The binder covers a helical surface of a bacterial heme oxygenase, the enzyme that opens heme to make biliverdin. Nonpolar patches on this surface lie among charged side chains, many of them arginines. The binder, a 66-residue minibinder, starts out meeting it through its second helix, its fourth helix and its C-terminal loop. Structures and changes in binding alike are computed predictions, not laboratory measurements.

Target sequence: MTRLSTVLRTSTAQAHEDAERSPFMTRLLAGDGIPADFSALTAQLYPVYAALEAALDRFASHPVVAAVHDPALARTDRLASDLAELYGPTWAARRADGSIPTLPATAVYVDRLIRLDRPEALVAHHYVRYLGDLSGGQIVARLVARHYGVPAEALSFYRFEAIPKRKAYKDAYRARLDALALDDRTRALVVATAIEAFGLNRAVFTDLETARHRRPLHVA

Starting binder sequence: MKVSDKELKKLKKEYKKLYKKYKKGKGIDDFYVFLMKAFFKGAVHPLNKYIKEKGFDFDLEDLFYP

Predicted complex (target, then binder):
């Protein structure tokens, strides 16, 4: 039987590339955006990781989730710290009153995470978010710092201080995925859920691009 | 997306130049700009094949794909 980590990487490659090549992300990483584009991205990541990490806490004792669940990966508090730097100390109140919006696609993603009732589906979301963050996150952080002057204090989401050797961590993570005793139907669920998770991520980037075109730059 | 042979040849040359500095801990931002360029051109897979064939200690696919 092919290793689950291999099937995940090969089966999700197109969905992953479609998300990363979205107009919003292409523009941002090429330096063709503005600092507010990075701030807007960070503001959408926060509710997604808050929902994901709440789901991980709900299933923390389930053996399938316990195989990957790791406090060293937690991003919610780092995103909160980054938003305080990007938007100032009132950022949480500004989210609550809607002036920092949760975009429609972000709300769909959050709702999907809230409604998860299969621990194996949660592992698929865990893989897409955290193993992806460990893979490409340093590139994103360096490019947005270079292009937009984003200070290090606003980039803590991209730092994994408790994981100094990312490659070794990712290799061990993949070994834990591969050791899961999943039947064929459950393996298909994990793969399908991972493809869907990249699609949910792509939809957030689409909404960010749409919101960018509608930003009232002259209403200040 | 499929990178042309001509473009791939250019990317291989640029990779060798930038990786040499990157391995010494220098030019890190320039190397990452180059890597994103390769990704947007659809060149990650053929460039990674070259990297492995030449014995570089770097995995471009592992960097971009979980």
């Amino acid at each position: 039987m092919t290793r689950l980590s291999t099937v995940l990487r090969t089966s999700t490659a197109q969905a992953h590339e479609d998300a990363e090549r979205s107009p919003f992300m292409t523009r941002l990483l090429a330096g063709d955006g503005i600092p507010a584009d990075f701030s807007a991205l960070t503001a959408q990541l926060y509710p997604v990781y808050a929902a994901l990490e709440a789901a991980l806490d709900r299933f923390a004792s389930h053996p399938v989730v316990a195989a990957v669940h790791d406090p060293a990966l937690a991003r919610t508090d780092r995103l909160a710290s980054d938003l305080a730097e990007l938007y100032g100390p009132t950022w949480a109140a500004r989210r609550a009153d809607g002036s920092i919006p949760t975009l429609p696609a972000t709300a769909v993603y959050v709702d999907r995470l809230i409604r998860l009732d299969r621990p194996e589906a949660l592992v698929a979301h865990h893989y897409v978010r955290y193993l992806g963050d460990l893979s490409g996150g340093q590139i994103v952080a360096r490019l947005v710092a270079r292009h937009y002057g984003v200070p290090a204090e606003a980039l803590s989401f991209y730092r994994f201080e408790a994981i100094p050797k990312r490659k070794a961590y990712k290799d061990a993570y993949r070994a834990r995925l591969d050791a899961l005793a999943l039947d064929d139907r459950t393996r298909a669920l994990v793969v399908a859920t991972a493809i869907e998770a990249f699609g949910l991520n792509r939809a957030v980037f689409t909404d960010l691009e749409t919101a960018r075109h509608r930003r009232p730059l002259h209403v200040a | 997306m499929k990178v042309s042979d001509k473009e791939l040849k250019k990317l291989k040359k640029e990779y060798k130049k930038l990786y040499k500095k990157y391995k010494k801990g220098k030019g890190i931002d320039d190397f990452y700009v180059f890597l994103m360029k390769a990704f947007f051109k659809g060149a990650v897979h053929p460039l990674n094949k070259y990297i492995k064939e030449k014995g570089f200690d770097f995995d471009l696919e592992d960097l971009f794909y979980p």

Each design is made from the best design so far and compared with it. Residues belong to the binder unless marked as the target's.

The first change is Y32F, and its predicted effect is neutral. In helix 2, Y32 rests against target I139 and R142, while F32 keeps only the contact with the arginine. The hydroxyl seems to add little, since the ring does about as well without it. The starting sequence remains the best design so far.

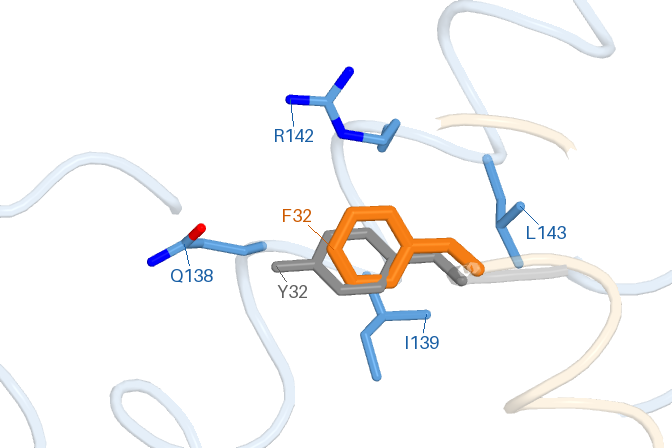
Y32F beside target Q138, I139, R142 and L143, with the old side chain in gray, the new one in orange and the target's residues in blue. Each close-up shows one of several predicted models, with close polar atoms joined by dashes; the description keeps to bonds found in a majority of the models.

V33E, also in helix 2, has a positive predicted effect. The valine simply leans on target R146. The glutamate forms a salt bridge with that arginine and lies against target L143, and binder D29 picks up a backbone hydrogen bond with target R146. The likely benefit is a negative charge next to the arginine, on a side chain long enough to touch the leucine too. V33E is carried forward.

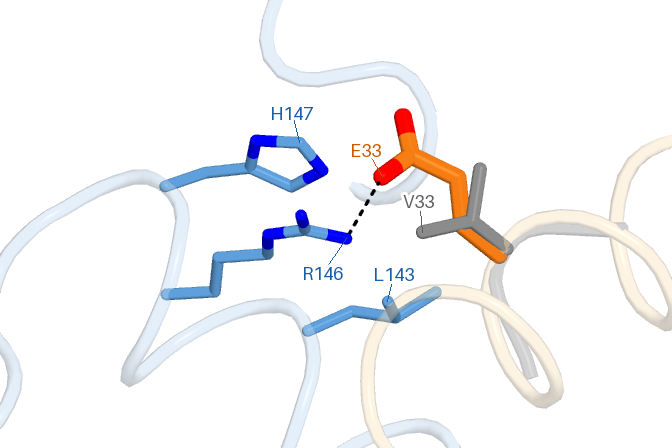
V33E with target L143, R146 and H147.

For V44Q, the predicted effect is positive. V44, in helix 3, has no lasting contact with the target, whereas Q44 hydrogen bonds to target E17 and R21. An amide can both donate and accept hydrogen bonds, which probably suits this neighboring acid and base. The gain comes despite the loss of the D29 backbone bond to target R146 and the D62 salt bridge to target R9. The best design so far is now V33E/V44Q.

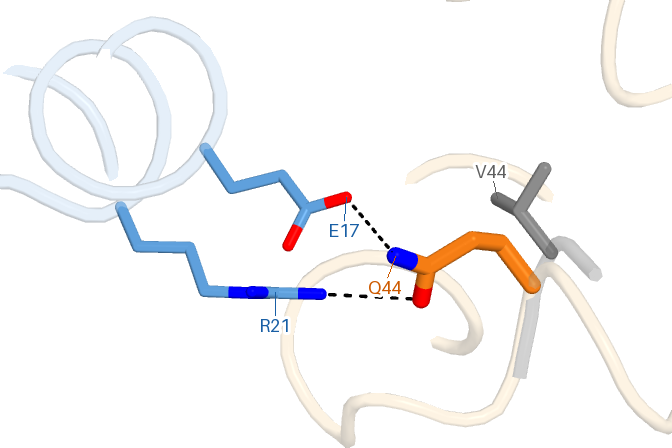
V44Q with target E17 and R21.

F39N comes next, with a strongly negative predicted effect. In helix 2, the F39 ring lies across target E17, E20 and R21, and there is a backbone hydrogen bond with the arginine. N39 keeps that bond but trades the packing for hydrogen bonds to target E20 and R21. These charged residues also have nonpolar stems, and a large hydrophobic side chain appears to suit them better than a short amide does. F39 stays.

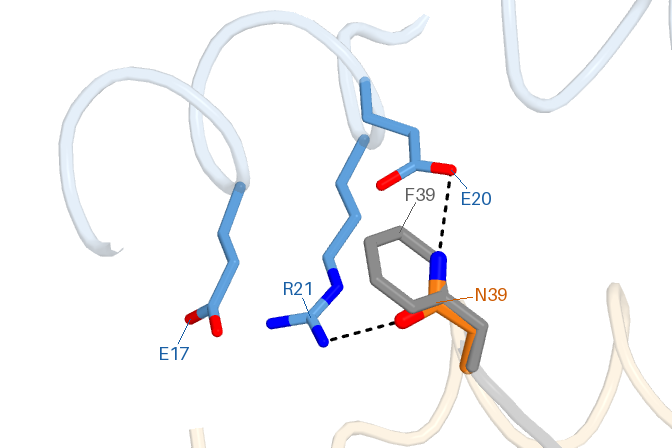
F39N with target E17, E20 and R21.

With D30L/F64V, the predicted effect is negative. In helix 2, D30 forms a salt bridge with target R146, which L30 hardly reaches. In helix 4, F64 sits against target I139, while V64 only grazes that residue and target H16, S135 and G136. Elsewhere, D62 regains its salt bridge to target R9, and Y65 loses a backbone hydrogen bond with target K170. The missing charge, the smaller side chain or both could be responsible, and neither change is kept.

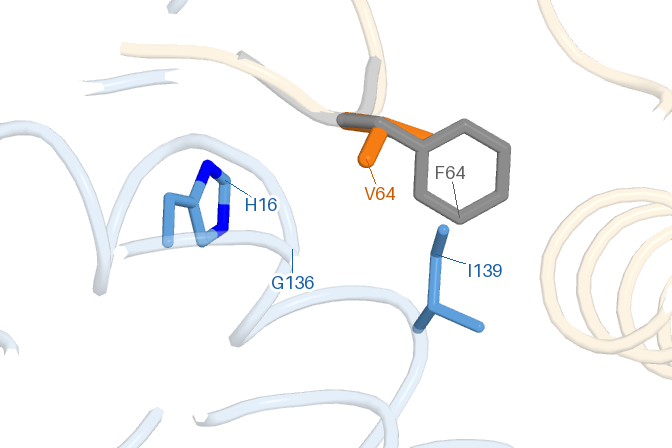
F64V with target H16, G136 and I139.

Y32F is tried again, now on V33E/V44Q, and the predicted effect is again neutral. This time F32 retains both of the tyrosine's contacts, with target I139 and R142, and L63 gains a contact with target Q138. The two rings look interchangeable in both backgrounds. The best design so far keeps Y32.

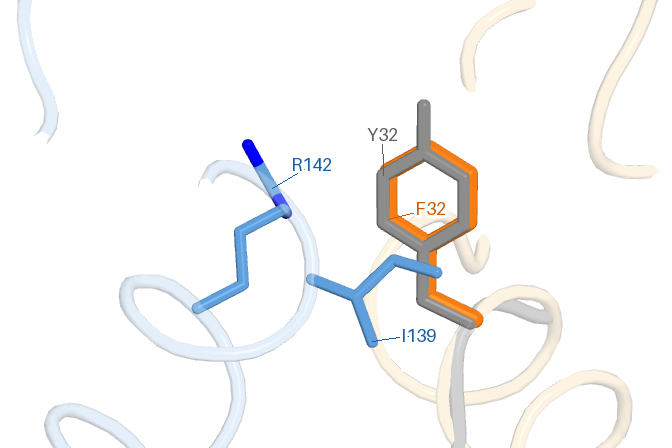
Y32F with target I139 and R142.

The pair F40Y/L63D has a negative predicted effect. F40, in helix 2, nestles against target T26 and L29. Y40 leaves the leucine, touches target R21 and T26, and hydrogen bonds to the backbone of target E20. In helix 4, L63 presses on target I139, but D63 makes only glancing contact with target S135, G136, Q138 and I139. Its neighbor D62 also loses its salt bridges to target K170 and R174. A carboxylate is plausibly a poor partner for the isoleucine, though its cost cannot be separated from that of F40Y. Both changes are dropped.

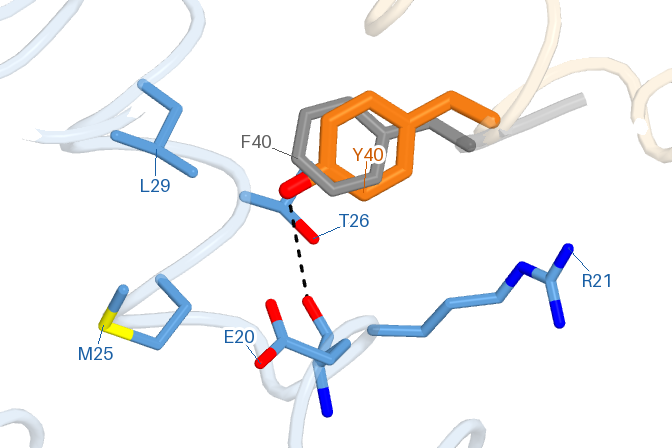
F40Y with target E20, R21, M25, T26 and L29.

Y65N/P66N alters the C-terminal loop, and the predicted effect is negative. Y65 lies against target R9, H16 and E17, hydrogen bonds to that glutamate, and has backbone hydrogen bonds with target S135 and K170. N65 retains only the contact with target R9 and the bond with target S135. N66 keeps the proline's packing against target Y127 and L131, and adds hydrogen bonds to the backbone of target Y127 and G132 and a backbone bond with target R174. H45 also gains a hydrogen bond to target E17. The new bonds may fail to repay the loss of the tyrosine, but this design does not isolate either change, and it is set aside.

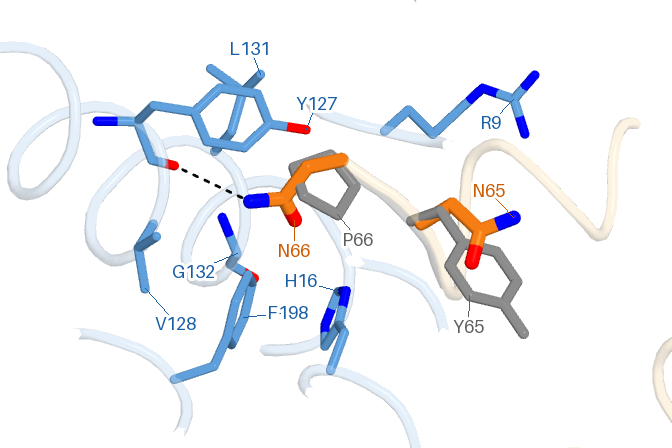
Y65N/P66N with target R9, H16, Y127, L131 and G132 among the surrounding residues.

The predicted effect of P66I is neutral. Where the terminal proline touches target Y127 and L131, isoleucine also reaches target H16, V128 and F198 and makes backbone hydrogen bonds with target Y127 and R174. The neighboring contacts shift as well. D62 exchanges its salt bridge to target R174 for a backbone bond with target S135, while Y65 gains target A13 but loses target H16 and its own bond with the serine. Fuller packing at the tip may be offset by these losses just before it. P66 is retained.

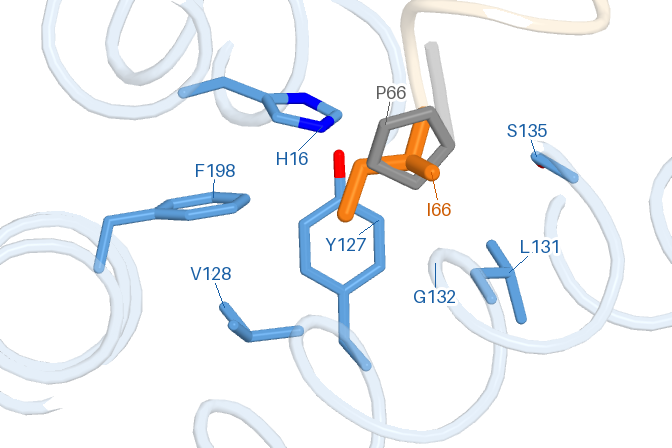
P66I with target H16, Y127, V128, L131 and F198 among its neighbors.

For Y65H, the predicted effect is strongly negative. Of all the tyrosine's contacts in the loop, histidine preserves only the backbone hydrogen bond with target S135. The packing against target R9, H16 and E17 disappears, along with the hydrogen bonds to target E17 and K170. H45 picks up a bond to that glutamate without rescuing the design. A smaller, more polar ring apparently cannot span this site, and the change is discarded.

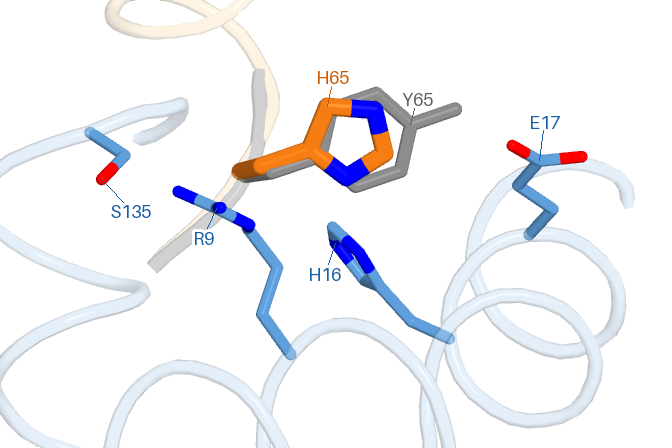
Y65H with target R9, H16, E17 and S135.

Y65A, at the same loop position, has a large negative predicted effect. Alanine too is left with just the backbone bond to target S135, and H45 again bonds to target E17. Taken together, the two single changes suggest that the tyrosine is an anchor, although they do not separate the value of its ring from that of its hydroxyl. Y65 stays.

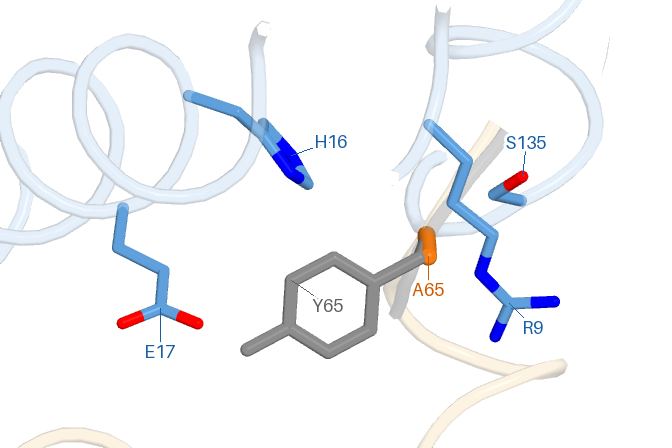
Y65A with target R9, H16, E17 and S135.

D30S/E61S gives a negative predicted effect. D30 in helix 2 pairs with target R146, and E61 in helix 4 pairs with target R9. Each serine scarcely reaches its arginine, so both salt bridges go, while H45 gains a hydrogen bond to target E17. Lost charge pairing is a reasonable explanation. Both designs that replace D30 fare worse, but each carries a second change, so the share due to D30 is unknown. The two acids are retained.

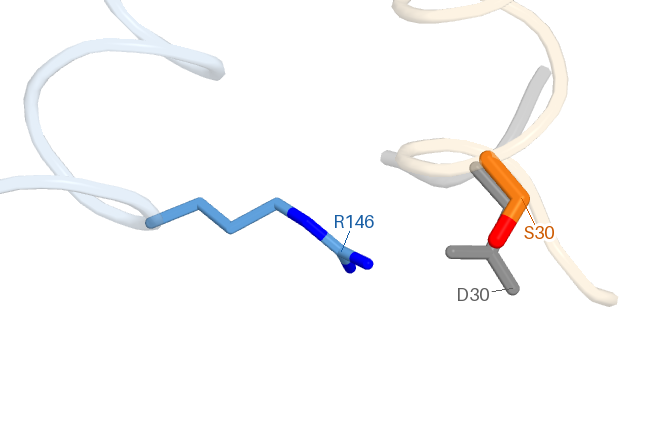
D30S with target R146.

With F39M in helix 2, the predicted effect is neutral. M39 holds the backbone hydrogen bond with target R21 but lacks the ring's steady packing against target E17, E20 and R21. Elsewhere, H45 bonds to target E17 and D62 forms a salt bridge with target R9, which may compensate. Since methionine is tolerated where asparagine is not, nonpolar bulk may matter more here than an aromatic ring, though the contacts at this position do not explain the difference. F39 remains in place.

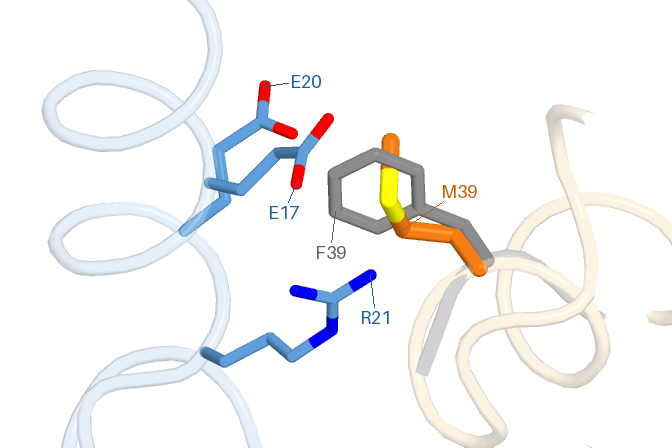
F39M with target E17, E20 and R21.

E33K reverses a charge in helix 2, and the predicted effect is strongly negative. In the best design so far, E33 touches target L143, forms a salt bridge with target R146 and hydrogen bonds to target H147. K33 makes no persistent contact, and D30 loses its own salt bridge to the same arginine. Repulsion between lysine and arginine is the likely cause. The order at this position, with glutamate ahead of valine and far ahead of lysine, fits a preference for negative charge. E33 is kept.

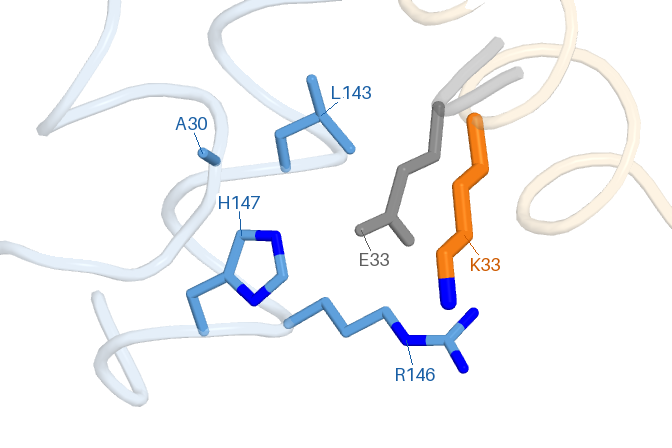
E33K with target A30, L143, R146 and H147.

H45Y/F64L has a positive predicted effect. In helix 3, H45 only brushes target E17, whereas Y45 lies against it and hydrogen bonds to it. In helix 4, L64 gives up the phenylalanine's packing against target I139 and just skims that residue and target H16, S135 and G136. The new contacts are at position 45, but neither change is tested alone, so the credit belongs to the pair. Both are carried forward, making V33E/V44Q/H45Y/F64L the best design so far.

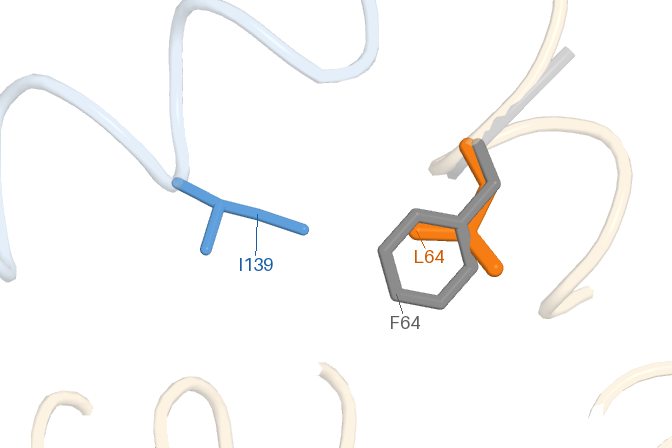
F64L with target I139.

For L63Q, in helix 4, the predicted effect is neutral. Like the leucine, Q63 rests on target I139 and shares a backbone-to-backbone hydrogen bond with target G136. It adds a bond to the backbone of target S135, while Y45 loses its packing against target E17. Glutamine's methylene groups seem able to stand in for leucine, unlike the shorter, charged aspartate that hardly touches the target in F40Y/L63D. L63 stays.

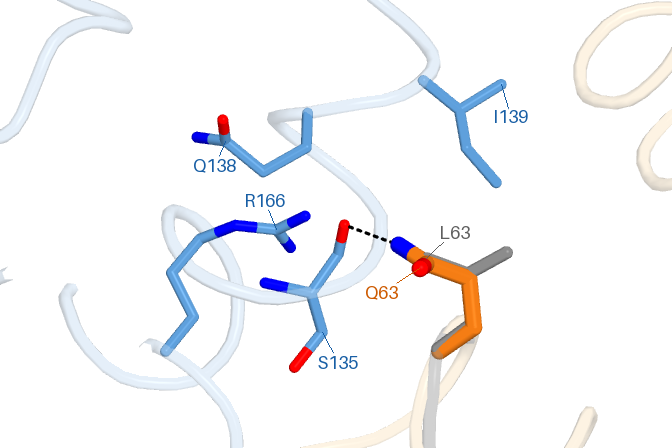
L63Q with target S135, Q138, I139 and R166.

The predicted effect of F39W/L64M is negative. In helix 2, W39 reproduces the phenylalanine's packing against target E17, E20 and R21 and its backbone bond with the arginine. In helix 4, M64 settles against target I139, which L64 only grazes. The contacts do not account for the decline, and it cannot be assigned to either change. Neither is adopted.

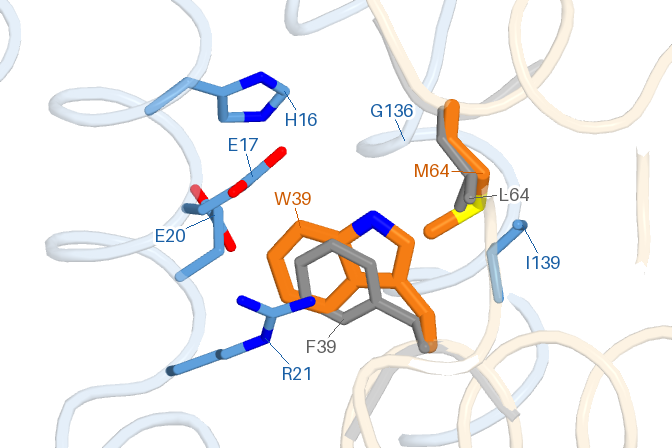
F39W/L64M with target H16, E17, E20, R21, G136 and I139.

D29Q, in helix 2, has a negative predicted effect. D29 forms a salt bridge with target R142 and lies against target R146. Q29 touches both arginines but has no charge to pair with them, and Y45 also loses its packing against target E17. This suggests that the position needs the carboxylate, and that contact alone is not enough. D29 is retained.

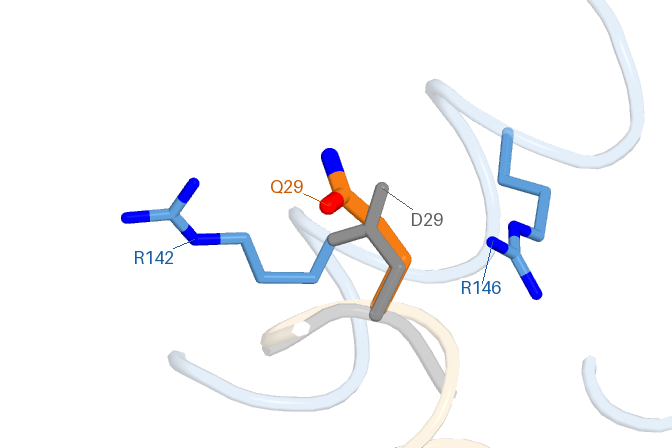
D29Q with target R142 and R146.

The best design overall is V33E/V44Q/H45Y/F64L. Relative to the start, the predicted effect on binding is strongly positive, and the interface is modelled with confidence.

Final binder sequence: MKVSDKELKKLKKEYKKLYKKYKKGKGIDDFYEFLMKAFFKGAQYPLNKYIKEKGFDFDLEDLLYP

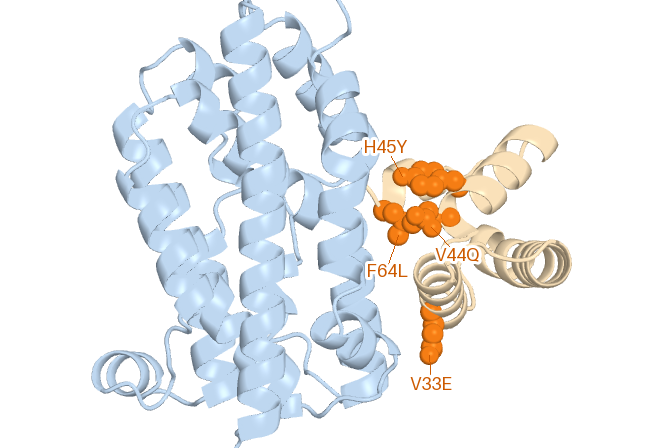
The whole final complex, with the target in pale blue, the binder in pale orange and the side chains changed by V33E/V44Q/H45Y/F64L as orange spheres.

Against this target, the predictions favor a cluster of acids on helix 2, with D29 facing target R142 and with D30 and E33 facing target R146. Single changes support the charges at 29 and 33, while the evidence for D30 comes only from paired changes. Beside them, position 32 accepts tyrosine or phenylalanine. M36 covers target I139 and L143, and F40 covers target T26 and L29, although neither is tested on its own.

Around target E17, E20 and R21, the predictions favor nonpolar bulk together with hydrogen bonding. That means phenylalanine or methionine at 39, glutamine at 44, and tyrosine at 45 in combination with leucine at 64. At the C-terminal end, they strongly favor Y65, which spans target R9, H16 and E17. In the modelled complex, E61 pairs with target R9 and D62 with target K170 and R174. There is some freedom nearby, with leucine or glutamine serving at 63 and proline or isoleucine at 66.

The predictions most clearly disfavor a positive charge at 33, a short polar side chain at 39 and a smaller residue in place of Y65, followed by loss of the charge at 29. They also disfavor the pairs D30L/F64V, D30S/E61S, F40Y/L63D, Y65N/P66N and F39W/L64M. Added contacts do not guarantee stronger predicted binding, and the designs that come out ahead add polar partners for target E17, R21 and R146 while leaving the existing acids, F39 and Y65 in place.